Biochemist: The target is a bacterial 3-demethylubiquinone-9 3-methyltransferase, possibly just one domain of it, and the binder is a nanobody, numbered sequentially along its chain.

Target sequence: MVRHRSAGGRRVLTPPEYTDAVSLEIRCDTQKELDHYWNRLLAGGGREVQCGWLIDRYGVRWQVTPHMLYDLARGDDPEAARRAFTAMMSMVKLDVATLEAAARGD

Starting design: EVQLVESGGGLVQPGGSLRLSCVGSGRNGYPPRMGWYRQAPGQEPEFLARIFITGSIDYADSVKGRFTISRDLAKSTVYLQMDYLKPEDTAVYYCNAIMWFLGERAWGQGTQVTVSS

How does the starting design sit?

Structural biologist: The structures and binding effects here are all computed, so treat them as plausible estimates rather than measurements. In CDR1, binder Arg27 hydrogen-bonds to the backbone of target Leu72, Ala73 and Gly75, while binder Asn28 and Tyr30 touch target Phe85 and Met89, respectively. In CDR2, binder Thr54 and Ser56 hydrogen-bond to target Asp20, and binder Ile53 lies against target Cys51, Trp53 and Met89. In CDR3, binder Trp100 meets target Met88, and binder Phe101 rests on a hydrophobic patch of target Leu69, Tyr70, Ala73 and Phe85.

Biochemist: If R27W, G29F and F52M are adopted, are they worth keeping?

Structural biologist: No, predicted binding declines. Beforehand, binder Arg27 bonds to the target backbone, binder Gly29 has no steady contact, and binder Phe52 covers target Asp20 and Ala21. The variant cannot be placed reliably, so contacts don't explain the decline.

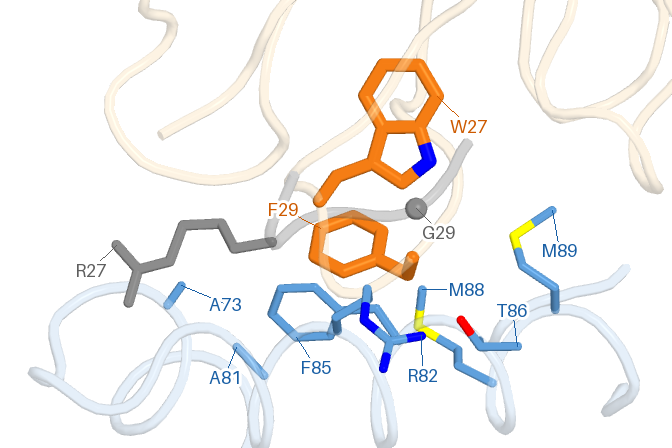
R27W and G29F, overlaid on the earlier pose near target Ala73, Arg82 and Phe85, with old side chains gray, new ones orange and target residues blue. In every panel, a dashed line is a polar contact in that particular model; some don't hold up in repeat predictions, and the text doesn't count them.

Biochemist: Will R27V, Y30I and W100F let the binder engage the target more strongly?

Structural biologist: No, less strongly, by the prediction, and its placement is uncertain. Binder Tyr30 and Trp100 normally touch target Met89 and Met88. Smaller side chains may reach those methionines less well, but no mutation can be singled out.

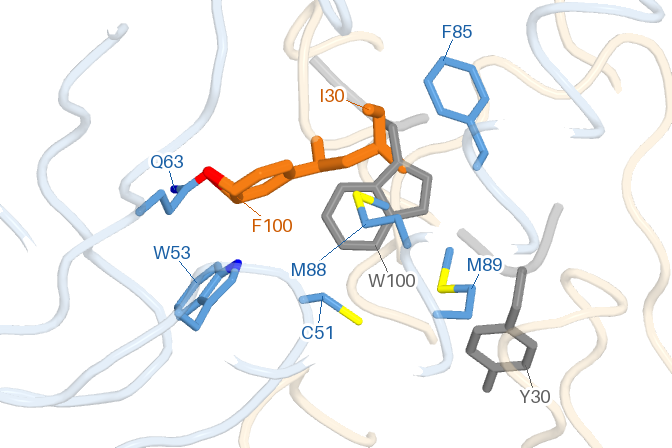
W100F and Y30I, with target Phe85, Met88 and Met89.

Biochemist: Do Y30D and I53G leave affinity intact?

Structural biologist: No, predicted affinity drops, with no dependable pose. Glycine removes the binder side chain lying against target Cys51 and Trp53, and aspartate brings a charge near target Met89. Either could suit that nonpolar surface poorly.

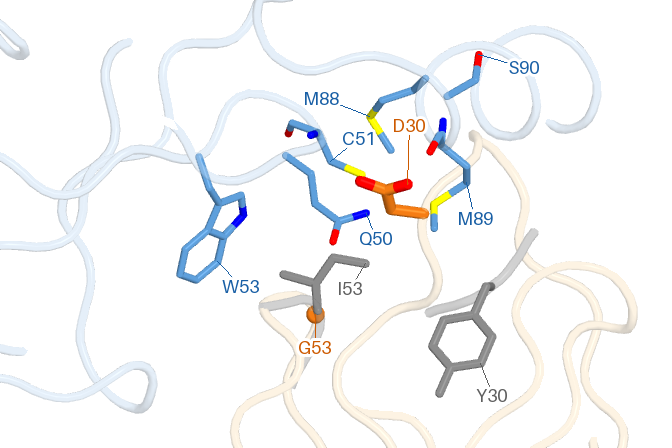
I53G and Y30D, overlaid on the earlier pose near target Cys51, Trp53 and Met89.

Biochemist: Does the N28W, L102M variant lose or gain affinity relative to the working design?

Structural biologist: Neither, as modelled, so the starting design stays. Binder Trp28 keeps the contact with target Phe85 and adds target Ala73, and binder Gly26 gains a backbone hydrogen bond to target Arg82. However, binder Met102 loses leucine's contact with target Ala73, so the changes may cancel.

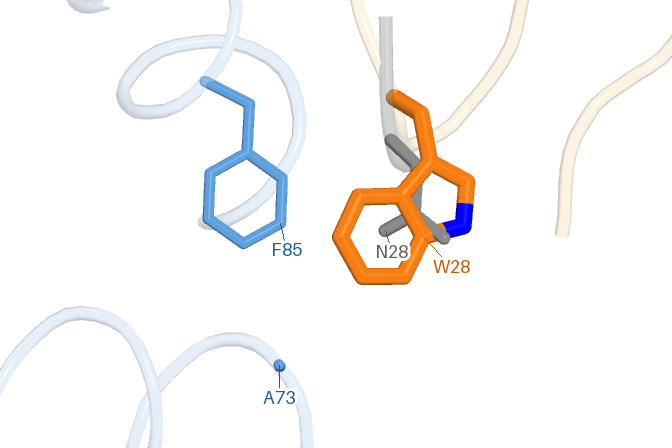
N28W, with target Ala73 and Phe85.

Biochemist: True or false: Y30L, T54K and F101Y strengthen binding.

Structural biologist: False; predicted binding weakens, and the new contacts are uncertain. A long lysine may not reproduce binder Thr54's hydrogen bond to target Asp20, despite its complementary charge. Binder Tyr101 would also bring a hydroxyl into the hydrophobic patch.

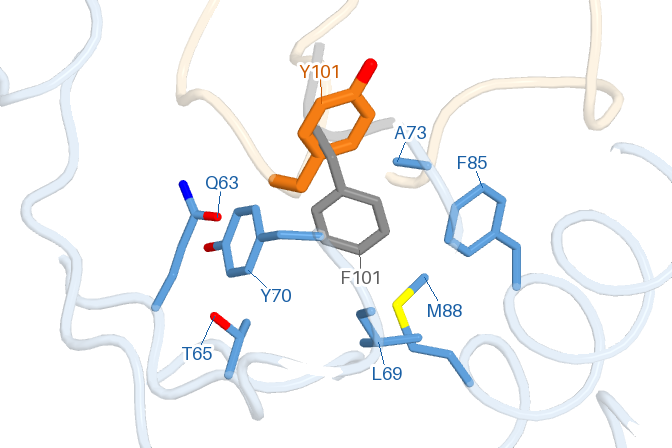
F101Y, with target Leu69, Tyr70, Ala73 and Phe85.

Biochemist: Is the I53D, F101L, L102Y variant going to bind worse?

Structural biologist: Yes, it is predicted to be worse, and it finds no clear position. Binder Ile53 and Phe101 both occupy largely nonpolar sites. Charging the first and removing the second's ring plausibly costs packing, while binder Tyr102 adds bulk beside target Ala73.

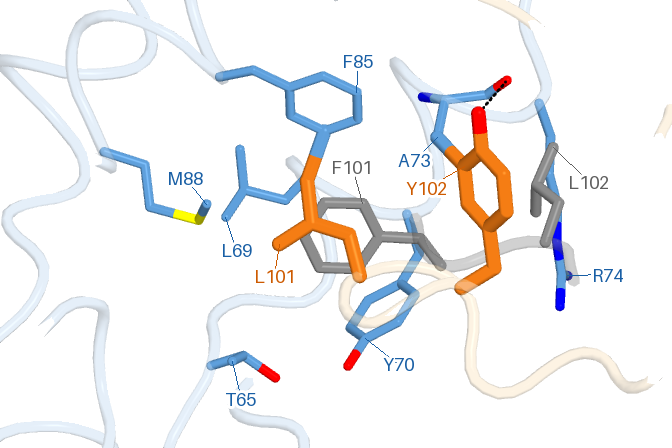
F101L and L102Y, with target Leu69, Tyr70, Ala73 and Arg74.

Biochemist: Would F52T and I53L be worth keeping for binding?

Structural biologist: No, computed binding declines, leaving no trustworthy pose. Threonine offers less surface than binder Phe52 to target Asp20 and Ala21. Leucine is as hydrophobic as binder Ile53 but branches differently, so shape may matter too.

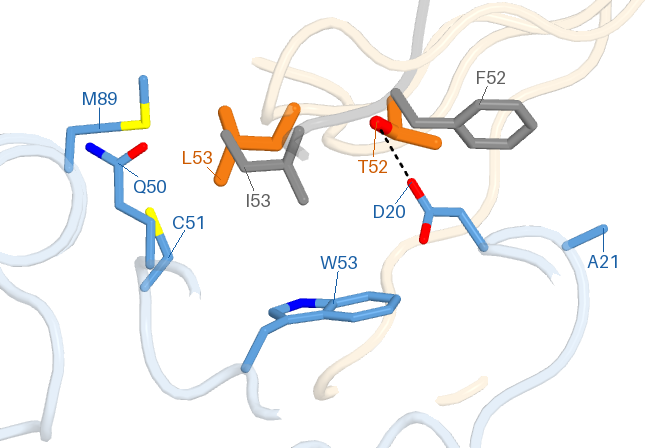
I53L and F52T, with target Asp20, Ala21, Cys51 and Trp53.

Biochemist: Will N28G and T54G make the binder hold on more strongly?

Structural biologist: No, a weaker hold is expected, with the placement unresolved. The glycines strip away side chains that touch target Phe85 and hydrogen-bond to target Asp20, and they may also loosen both loops.

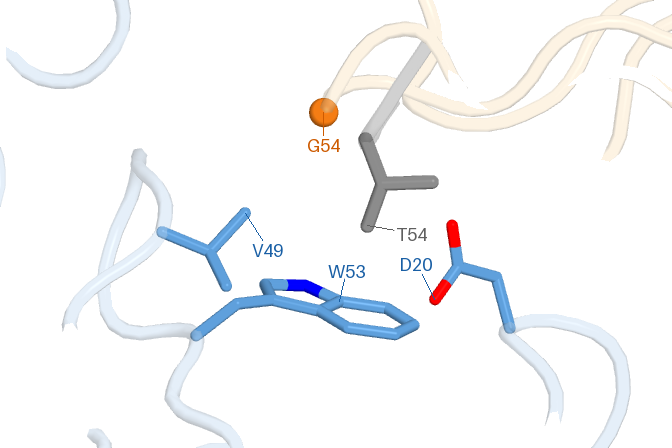
T54G, with target Asp20, Val49 and Trp53.

Biochemist: Do G29F, I53F and S56N leave affinity unchanged?

Structural biologist: No, predicted affinity actually increases, and this becomes the working design. Binder Phe53 keeps target Cys51 and Trp53 and trades Met89 for Gln50; its broad ring may suit that surface. Binder Asn56 preserves the hydrogen bond to target Asp20, while binder Phe29 finds no steady partner. The pose shifts and binder Thr54 loses its packing, so credit is hard to assign.

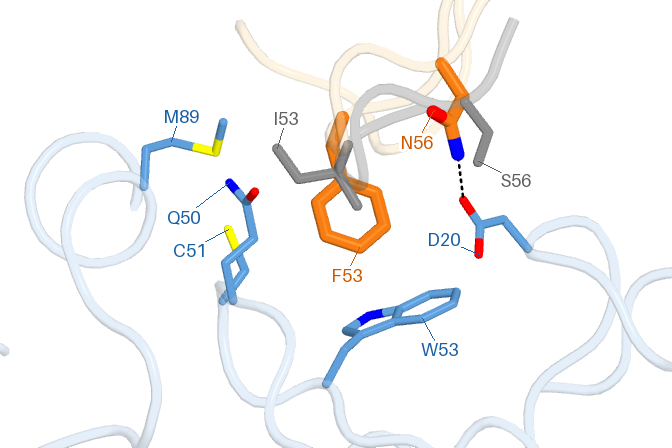
I53F and S56N, with target Asp20, Gln50, Cys51 and Trp53.

Biochemist: Tell me whether the G26V, N56D, F101E variant loses or gains affinity.

Structural biologist: It loses a great deal in the prediction, and has no reliable pose. Glutamate puts a charge in binder Phe101's hydrophobic site, and binder Asp56 may repel target Asp20. Valine could also disturb binder Gly26's backbone bond to target Arg82.

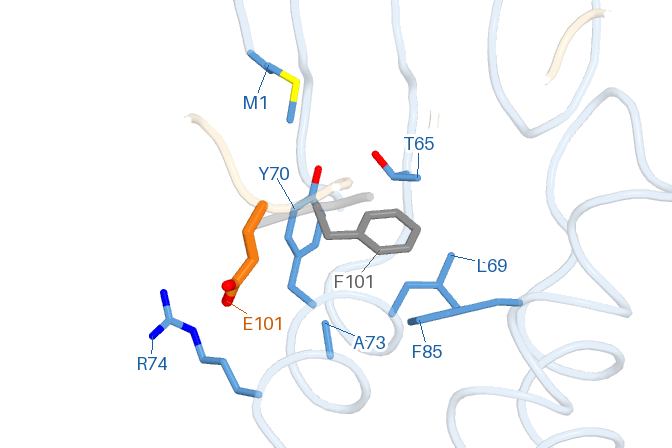
F101E, overlaid on the earlier pose near target Leu69, Tyr70 and Phe85.

Biochemist: True or false: F29A, F52M and N56Y strengthen binding.

Structural biologist: True, modelled binding improves, and all three carry forward. Binder Tyr56 exchanges a hydrogen bond for packing against target Thr19 and Asp20, suggesting that coverage can stand in for that bond. Binder Met52 touches target Asp20, as binder Thr54 now does again with its packing restored. Binder Ala29, like the phenylalanine, has no steady contact.

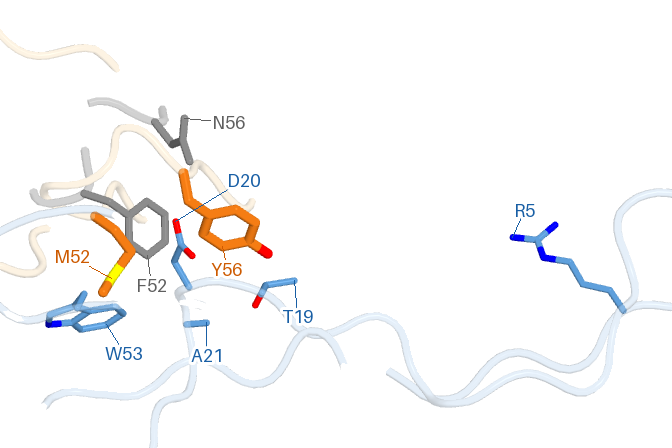
F52M and N56Y, with target Thr19, Asp20 and Ala21.

Biochemist: Is the Y56L, F101L, L102R variant going to bind worse?

Structural biologist: Yes, far worse by the prediction, with no convincing placement. The binder gives up aromatic rings against both target Thr19 and the hydrophobic patch. Binder Leu102 touches target Ala73 and Arg74, so arginine there may add charge repulsion.

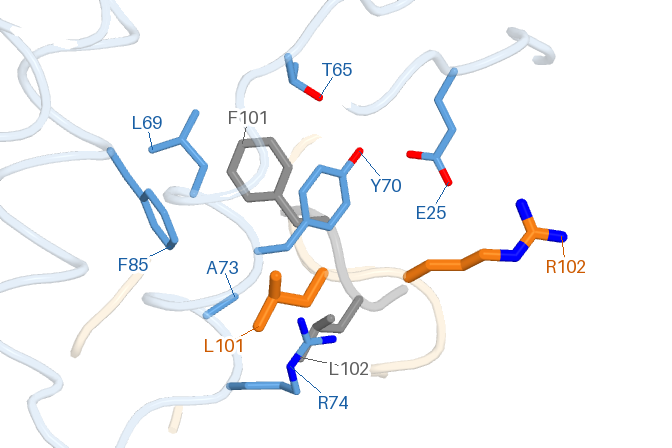
F101L and L102R, overlaid on the earlier pose near target Tyr70, Ala73 and Arg74.

Biochemist: If R27W, F53N and T54R go in, are they worth keeping?

Structural biologist: No, predicted binding falls steeply, and the pose is in doubt. Binder Arg27's backbone partners, Phe53's packing and Thr54's bond to target Asp20 are all affected at once. A small polar side chain beside a bulky charged one may fit CDR2's site badly, though neither is isolated.

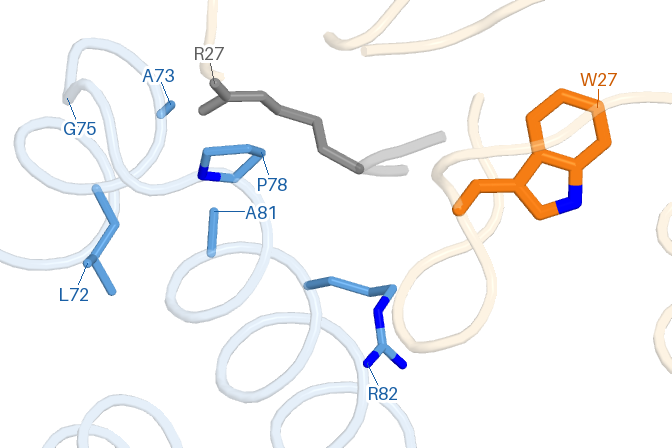
R27W, overlaid on the earlier pose near target Leu72, Ala73, Gly75 and Pro78.

Biochemist: Will R27Y, N28S and F101E let it engage more strongly?

Structural biologist: No, much less strongly, as computed, and the new contacts cannot be trusted. Binder Glu101 again replaces a ring lying against target Leu69, Phe85 and Met88. Burying a carboxylate there is probably costly, although the CDR1 mutations may contribute.

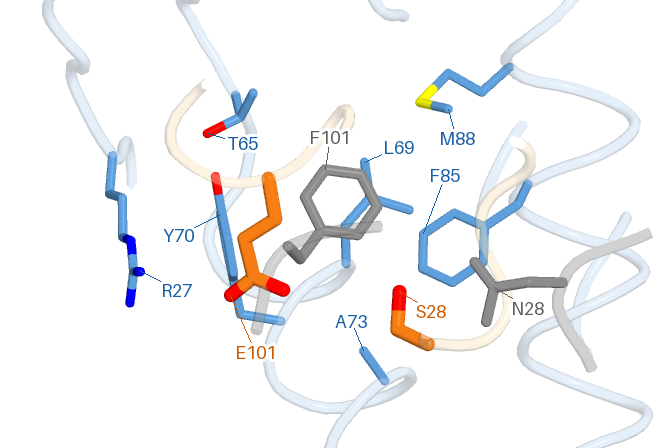
F101E and N28S, with target Leu69, Tyr70, Phe85 and Met88.

Biochemist: Do R27W and Y30P leave affinity intact?

Structural biologist: Predicted affinity actually rises a lot, and both join the working design. Binder Trp27 loses arginine's hydrogen bonds and has no steady contact, while binder Pro30 only grazes target Met89. Their neighbours gain: binder Asn28 reaches target Ala81 and Arg82, and binder Ala29 reaches target Phe85, although binder Phe101 loses target Ala73. Proline may restrain the loop in a better shape, but the two mutations cannot be separated. R27W also appears in weaker variants, so its company seems to matter.

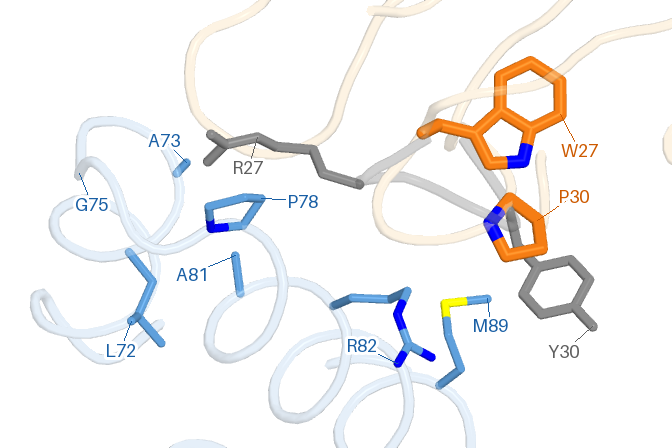
R27W and Y30P, with target Ala73, Ala81, Arg82 and Met89.

Biochemist: Does the Y56F, L102I variant lose or gain affinity against the working design?

Structural biologist: It loses predicted affinity. Binder Phe56 still touches target Thr19 and Asp20, and binder Ile102 still touches target Ala73 and Arg74. Binder Arg50 loses its contact with target Ala21, but otherwise the contacts explain little.

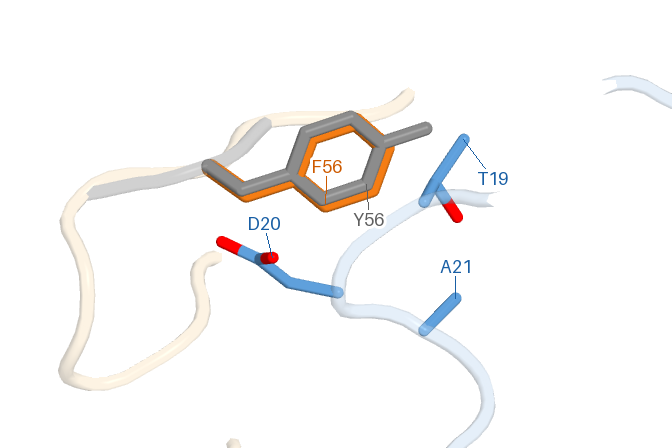
Y56F, with target Thr19, Asp20 and Ala21.

Biochemist: True or false: M52Y and F101S strengthen binding.

Structural biologist: False; modelled binding gets far weaker, without a settled pose. Serine is probably too small and polar to replace binder Phe101 across the hydrophobic patch. Tyrosine may also fit less easily than flexible binder Met52 against target Asp20 and Ala21.

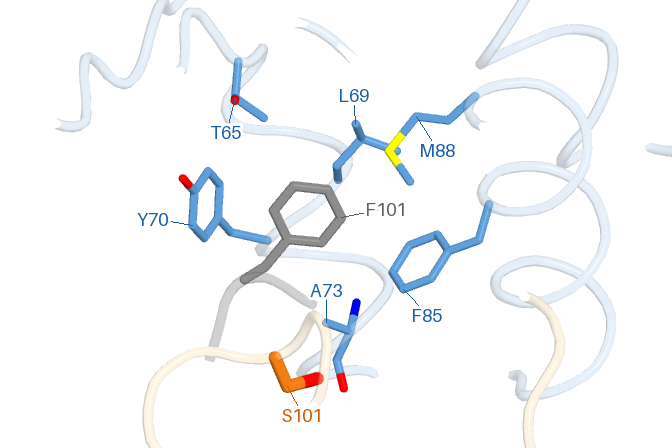
F101S, overlaid on the earlier pose near target Leu69, Tyr70 and Phe85.

Biochemist: Is the T54L, F101D, L102P variant going to bind worse?

Structural biologist: Yes, it is expected to be much worse, and its position is unclear. Leucine's side chain cannot make binder Thr54's hydrogen bond to target Asp20, aspartate puts a charge on the hydrophobic patch, and proline may distort CDR3 beside target Ala73 and Arg74.

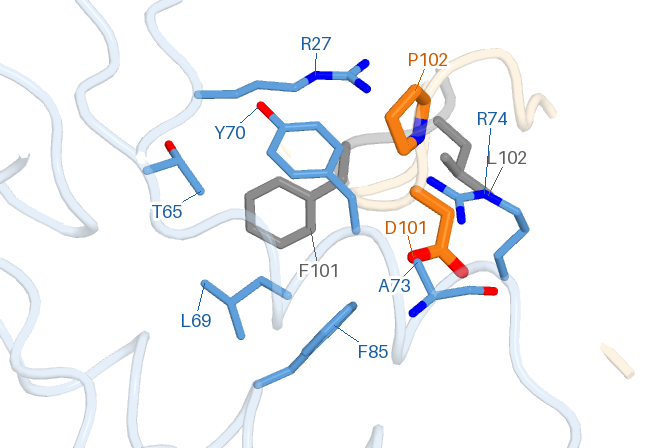
F101D and L102P, overlaid on the earlier pose near target Tyr70, Ala73, Arg74 and Phe85.

Biochemist: Which design comes out best overall?

Structural biologist: The one carrying R27W, G29A, Y30P, F52M, I53F and S56Y relative to the start. It is predicted to bind far better, with a confidently modelled interface.

Final design: EVQLVESGGGLVQPGGSLRLSCVGSGWNAPPPRMGWYRQAPGQEPEFLARIMFTGYIDYADSVKGRFTISRDLAKSTVYLQMDYLKPEDTAVYYCNAIMWFLGERAWGQGTQVTVSS

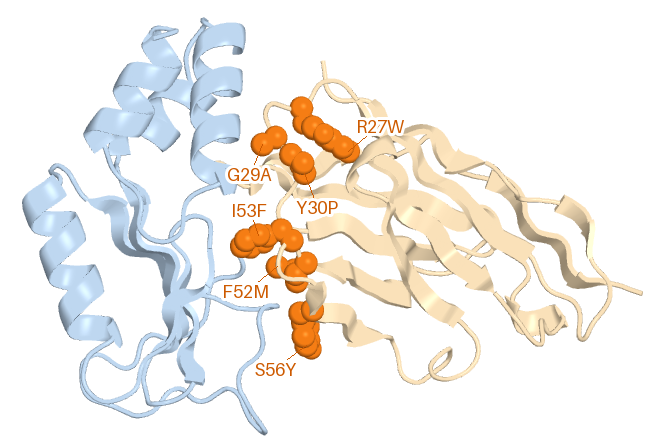
The whole final complex, with the target pale blue, the binder pale orange and side chains that differ from the start as orange spheres.

Biochemist: So what does this target want from a binder?

Structural biologist: The predictions favor large hydrophobic side chains in CDR3. Binder Phe101 covers target Thr65, Leu69, Tyr70, Phe85 and Met88; binder Trp100 meets target Cys51, Phe85, Met88 and Met89; and binder Leu102 lies against target Ala73 and Arg74.

In CDR2, they favor aromatic binder Phe53 against target Gln50, Cys51 and Trp53. Around target Asp20, they favor a compact hydrogen-bond donor, binder Thr54, with packing from binder Met52 and Tyr56. In CDR1, they favor a loop carrying Trp27 and Pro30 that brings small binder Asn28 and Ala29 against the helix around target Phe85.

They disfavor replacing binder Phe101, especially with something charged or small, replacing binder Thr54, or putting glycine or a polar residue at binder position 53. Every variant combines mutations, so these single-position preferences remain inferences.